Binder variants against the KH-like domain of Der

The target is the KH-like domain of the GTPase Der from Rhodopirellula baltica.

Target sequence: SRVSTGELNRILRAAIEQHPPAMYQGRRPKIFYATQVSTEPPTVVVMCSDPKALTHDYQRYLIGWMRDHLPFGEVPIKLYMQQRS

Starting minibinder sequence: MKLKLYKLNKKEKKAFKKWKKIQLKKVKNLIKEVKKKHEEEGEDIMLLLYEAMEIFGDDIYDFVEEYEDKDSPSEELYEFIDEVLEMFDKLLQ

Folding the sequences together gives this model.
């Protein structure tokens, strides 16, 4: 399944509002936006300030949130954190 | 975000307004390039969109590093991001 970029980002911002990421080395990582790059499986890339600061546990939280609020079904969701290229 | 979103001060708003104008022109050109490559070369629209959004993301990162020294993006920046995401979504219709 594919979702609009607007809906994806609305859902992820709600997740961040509910549970913001923890401080890492004195700073809180910023999440700018996300984009879906594949549908089989659903694959989402998150543009952010510091991928290392977005821990495996936090990514699991985001995946659970996306599963609960987006029409990706029961298939694995792939999530990648990306900084400036 | 129910975190109290940071609002830009006067100096930051001046810089943001200039940057935003440049970014809108860049985004329009990126959209034209995505359409051309998809229609003329048969490249995957989702990968082309990702590449365009990566370029936009790099520009956001640079602006934030120079002008926004806070724990979250500003309210003004998020509003602009939403505007740009809507422009990219039109490519998927």
């Amino acid at each position: 399944s594919r979702v609009s970029t607007g809906e994806l980002n609305r859902i992820l911002r709600a997740a961040i509002e509910q549970h913001p990421p923890a401080m890492y080395q004195g700073r809180r990582p910023k999440i700018f936006y996300a984009t879906q790059v594949s549908t089989e499986p659903p694959t989402v890339v998150v543009m952010c300030s510091d991928p290392k600061a977005l821990t495996h546990d936090y990514q699991r939280y985001l995946i659970g949130w996306m599963r609960d609020h987006l029409p990706f079904g029961e298939v694995p969701i792939k999530l990648y954190m990306q900084q400036r290229s | 975000m129910k975190l109290k979103l940071y609002k830009l001060n006067k100096k930051e708003k001046k810089a943001f307004k200039k940057w935003k104008k440049i970014q809108l022109k860049k985004v329009k050109n990126l959209i034209k390039e995505v359409k051309k490559k998809h229609e003329e070369e048969g490249e995957d629209i989702m990968l082309l969109l990702y590449e365009a959004m990566e370029i936009f993301g790099d520009d956001i990162y640079d602006f934030v590093e120079e002008y926004e020294d806070k724990d979250s993006p500003s309210e003004e920046l998020y509003e602009f991001i939403d505007e740009v995401l809507e422009m990219f979504d039109k490519l998927l219709q």

All structures and binding outcomes here are computed rather than measured.

The first mutant makes D58N and D71N in the binder. D58, on helix 2, contacts target R84 and S85, and loop residue D71 rests on target R28. With both introduced, the modelled complex is probably weaker, so the start remains the running best. N71 adds target M23 and a hydrogen bond to R28's backbone, but N58 leaves target R84, which may be the cost.

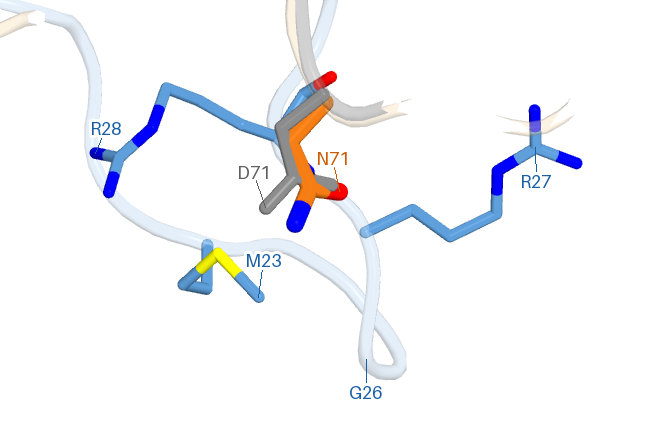
D71N near target M23 and R28, with the old side chain gray, the new one orange and target residues blue. Dashes in these pictures mark polar contacts in a single prediction; some don't hold up in repeat predictions, and the text doesn't count them.

Next come K37L, E54K and P73I. K37 has no stable contact, E54 hydrogen-bonds to target Q82, and P73 touches target K30 and F32. Bearing these edits, the binder has about the same predicted strength, and they are dropped. L37 stays unengaged, K54 meets target M47, and I73 keeps target F32, apparently an even trade.

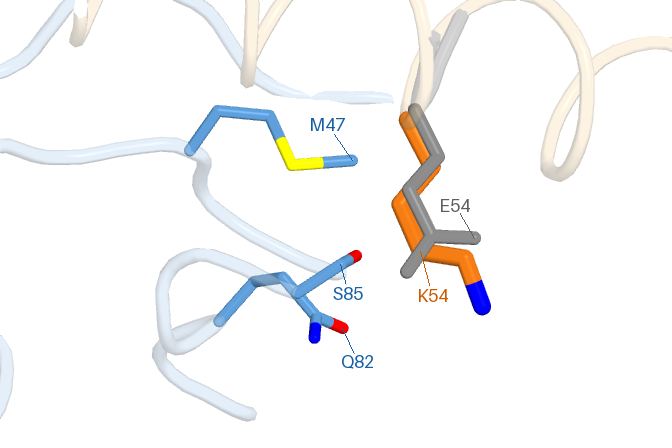
E54K near target M47, Q82 and S85.

D58N alone neutralizes the aspartate beside target R84 and S85. Predicted binding trails that of the running best. N58 keeps its hydrogen bonds to target S85 but leaves R84, suggesting that negative charge near the arginine helps in this background.

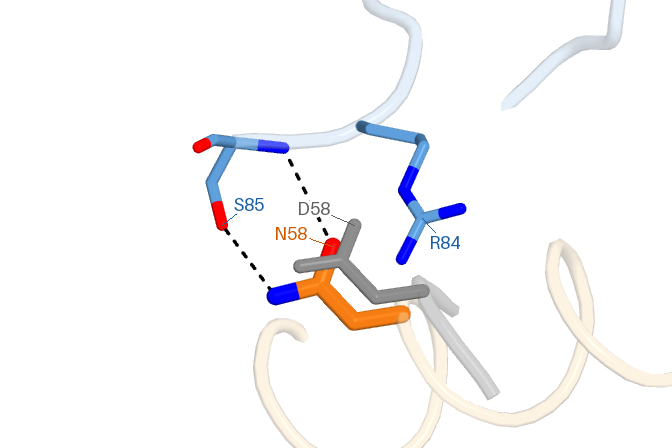
D58N near target R84 and S85.

Y50N is paired with D71Y. Y50, on helix 2, covers target strand residues V37, V45, M47 and Q82, while D71 touches target R28. The pair is predicted to make a far poorer binder, with no reliable placement on the target. A small polar residue plausibly cannot cover this largely hydrophobic patch, though Y71 may contribute.

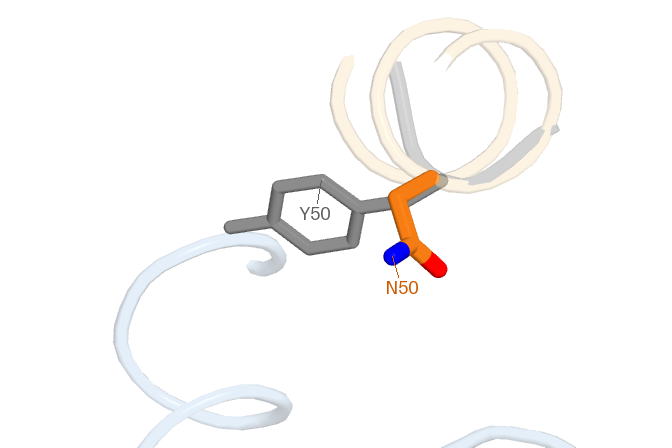
Y50N, with the old binder laid onto the new pose and no target residue close enough to draw.

M46E, E54K and V64S all alter helix 2. M46 spans target R2 and Q36 through T39, E54 bonds to target Q82, and V64 touches target K30 and F32. Should the binder carry all three, its expected affinity rises slightly, making this the running best. E46 forms a salt bridge with target R2, K54 hydrogen-bonds to target S85, and S64 to target K30. These polar links may outweigh the lost packing.

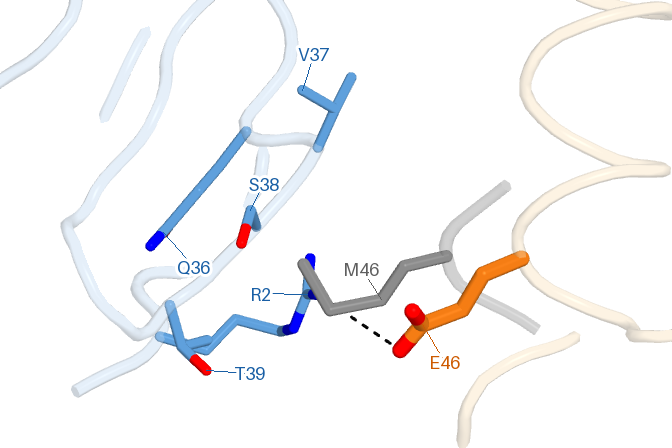
M46E near target R2 and Q36 through T39.

M1Q, E46M and D58N follow. M1 grazes target E17 and Q18, E46 pairs with target R2, and D58 contacts target R84 and S85. Per the model, binding moves slightly upward, and all three are kept. Q1 brushes target P20, N58 stays against target R84, and M46 regains its broad packing, perhaps offsetting any cost of D58N.

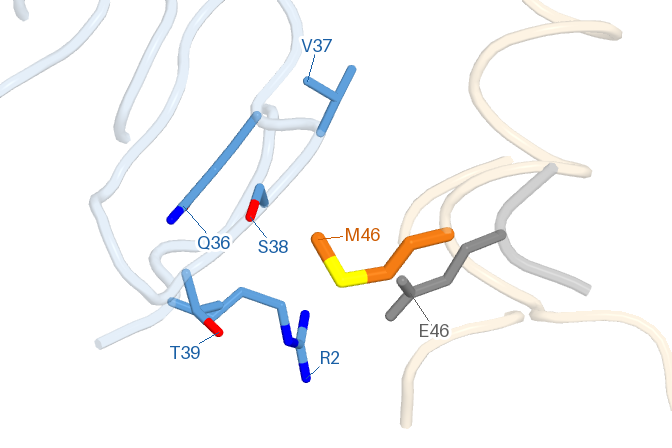
E46M near target R2 and Q36 through T39.

N58L comes with Y78E. N58 contacts target R84 and S85, while Y78, on helix 3, lies against target R13 and F32 and hydrogen-bonds to I31's backbone. When both are introduced, the modelled complex is far weaker. L58 retains only target R84, and E78 hardly reaches target R13. Lost aromatic packing and backbone hydrogen bonds are likely causes.

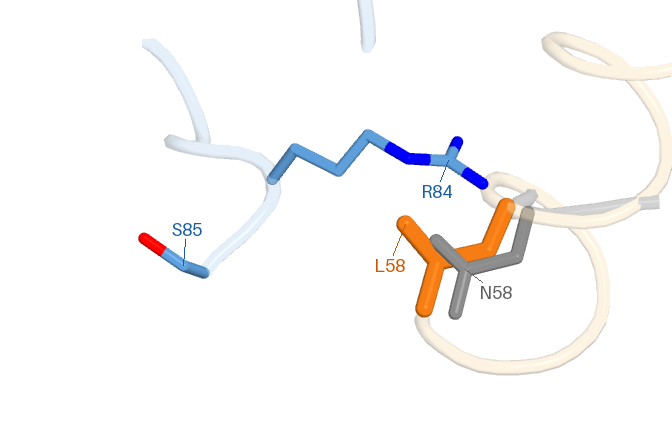
N58L near target R84 and S85.

Another mutant combines D62K, D71E and L85Q. D62 forms a salt bridge with target R84, D71 touches target R28, and L85, on helix 3, meets target T5 and N9. With these edits, the binder is predicted to bind less strongly. E71 pairs with target R28 and Q85 hydrogen-bonds to target N9, but K62 disengages, possibly repelled by target R84.

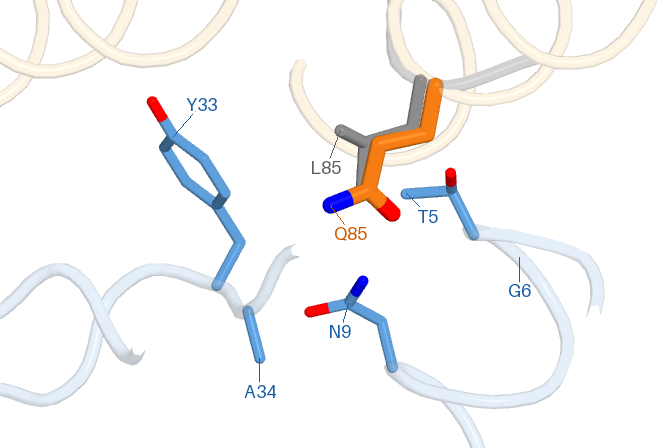
L85Q near target T5, N9 and Y33.

K54L, D71Y and I81D come together. K54 touches target Q82, D71 target R28, and I81, on helix 3, target F32 and Y33. Computed binding falls far behind that of the running best. The binder shifts, with L54's backbone bonding to target Y33, Y71 unengaged and D81 grazing target R13. A carboxylate is probably a poor substitute for isoleucine against aromatic rings, although the edit is not isolated.

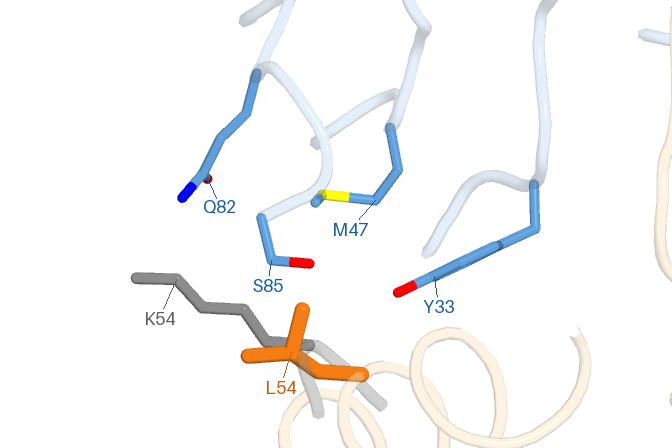
K54L near target Y33, M47 and Q82.

N58T replaces an asparagine that touches target R84 and bonds to S85's backbone. It is predicted to leave the binder about as good, and is dropped. T58 leaves target R84 but keeps the backbone hydrogen bond, which may suffice here.

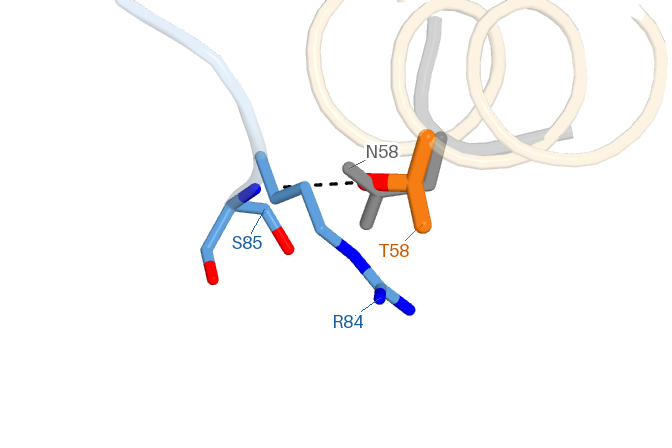
N58T near target R84 and S85.

L49F and I60V both lie on helix 2. L49 has no stable contact, and I60 touches target F32 and Y33. Should the binder carry both, its predicted affinity rises, giving a new running best. F49 reaches target T5 and T35, V60 keeps target F32, and binder F56 and G57 engage target Y33. The ring probably fills unused space, while the smaller valine may let its neighbors settle.

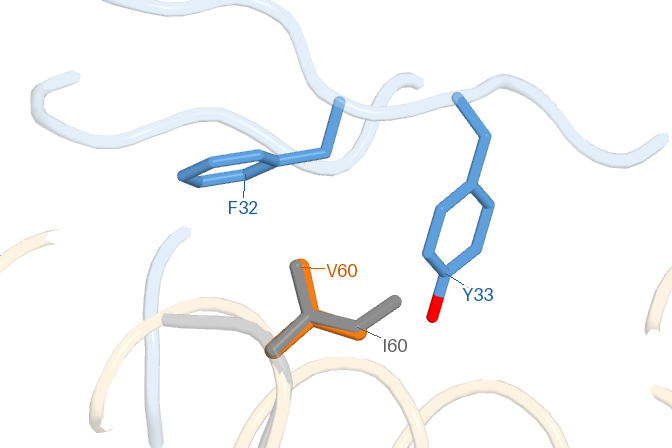
I60V near target F32 and Y33.

Y61E replaces a helix 2 tyrosine lying against target F32, S49 and R84. Modelled binding moves neither clearly up nor down, so Y61 stays. E61 still touches target F32 and forms a salt bridge and a backbone hydrogen bond with R84, seemingly compensating for the ring.

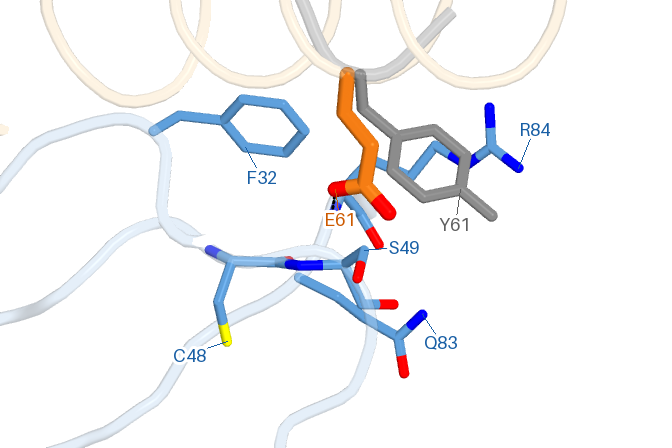
Y61E near target F32, S49 and R84.

Q1M and S64V restore starting residues. Q1 has no stable contact, while S64 hydrogen-bonds to target K30 and touches F32. When both are introduced, the predicted complex is weaker. V64 touches both target residues without hydrogen bonding. Since M1 is also unengaged, the missing serine hydroxyl is the likelier cause.

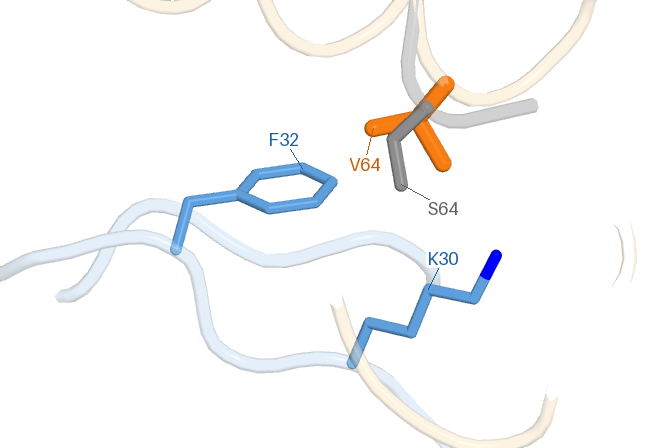
S64V near target K30 and F32.

M46L accompanies N58D. M46 here touches target R2 and V37, and N58 contacts target R84 and S85. Bearing both, the binder has roughly unchanged computed strength, and neither is kept. L46 loses target V37 while D58 adds hydrogen bonding to target S85, so the effects may cancel.

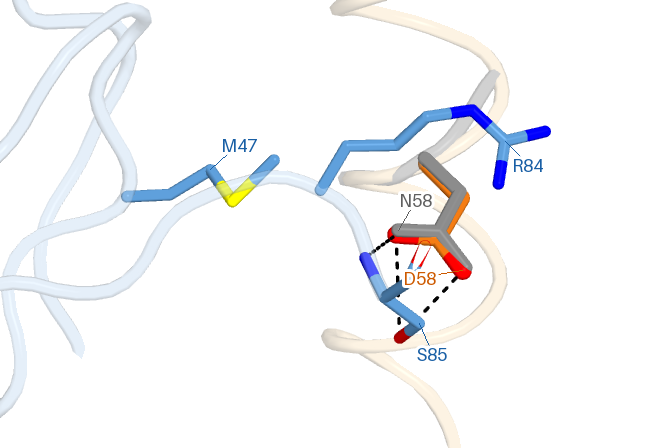
N58D near target R84 and S85.

M53Q, S64W and S72W are combined. M53, on helix 2, lies on target Y33 and T35, S64 contacts target K30 and F32, and loop residue S72 grazes target K30. Predicted binding trails the running best by a wide margin. No dependable complex emerges, so crowding by the tryptophans and lost methionine packing are only possibilities.

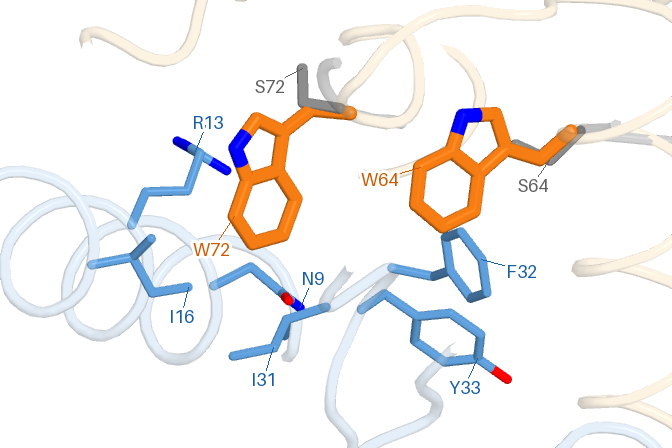
S72W and S64W near target R13, F32 and Y33, with the old binder laid onto the new pose.

D71N alone neutralizes an aspartate that now forms a salt bridge with target R28. It is predicted to make a slightly better binder and is kept. N71 touches target M23 and hydrogen-bonds to R28's backbone. An amide can donate a hydrogen bond where a carboxylate cannot, which may suit this target loop.

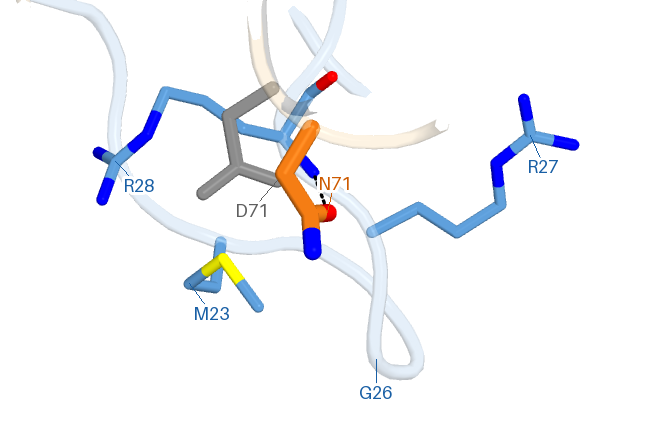
D71N near target M23, G26, R27 and R28.

S72Y enlarges a serine that only brushes target K30. Should the binder carry it, expected affinity holds about steady, so S72 stays. Y72 merely skims target R28 and K30, probably too peripheral to matter.

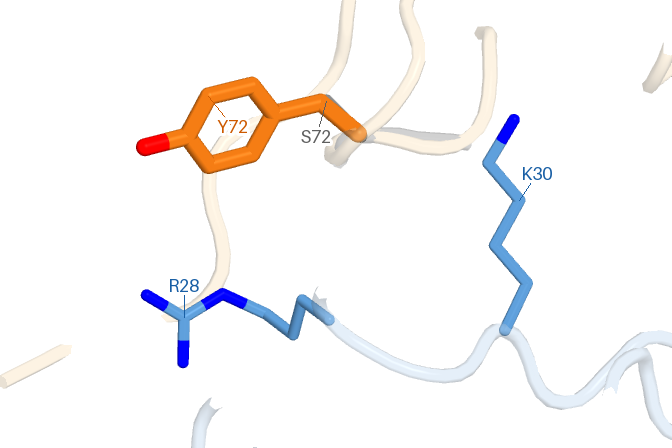
S72Y near target R28 and K30.

The overall best carries M1Q, L49F, E54K, D58N, I60V, V64S and D71N, and is predicted to bind far better than the start.

Its sequence: QKLKLYKLNKKEKKAFKKWKKIQLKKVKNLIKEVKKKHEEEGEDIMLLFYEAMKIFGNDVYDFSEEYEDKNSPSEELYEFIDEVLEMFDKLLQ

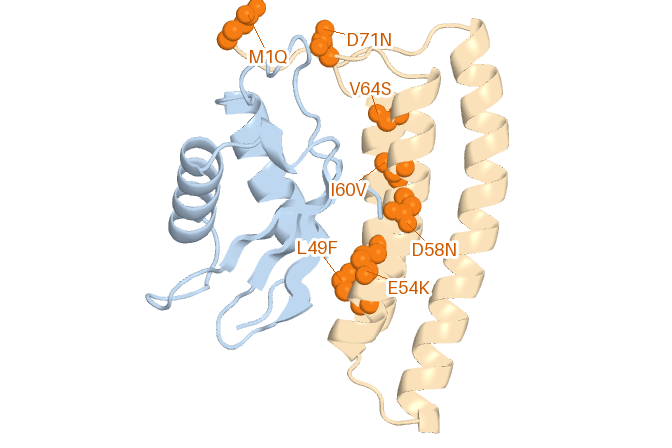
The whole final complex, with the target pale blue, the binder pale orange and side chains that differ from the start as orange spheres.

The predictions favor a binder that covers the target's strands with hydrophobic and aromatic side chains. On helix 2, M46 and Y50 cover the patch around target V37, while F49 and M53 meet target T35. Binder F56, V60, Y78 and I81 surround target F32 and Y33. Every mutant placing a polar or charged replacement at binder position 50, 53, 78 or 81 is predicted to be far worse, though always alongside other edits. Position 46 is more forgiving.

Around this core, the predictions favor polar partners: serine at binder position 64 for target K30, asparagine at 71 for the backbone of target R28, and a small hydrogen-bonding residue at 58 for target S85. Position 61 accepts tyrosine or glutamate. Binder D62 pairs with target R84, while D82 and D89, never varied, engage target R13 and T5 respectively. Lysine at 62 and valine or tryptophan at 64 appear best avoided, though that evidence also comes from combined edits.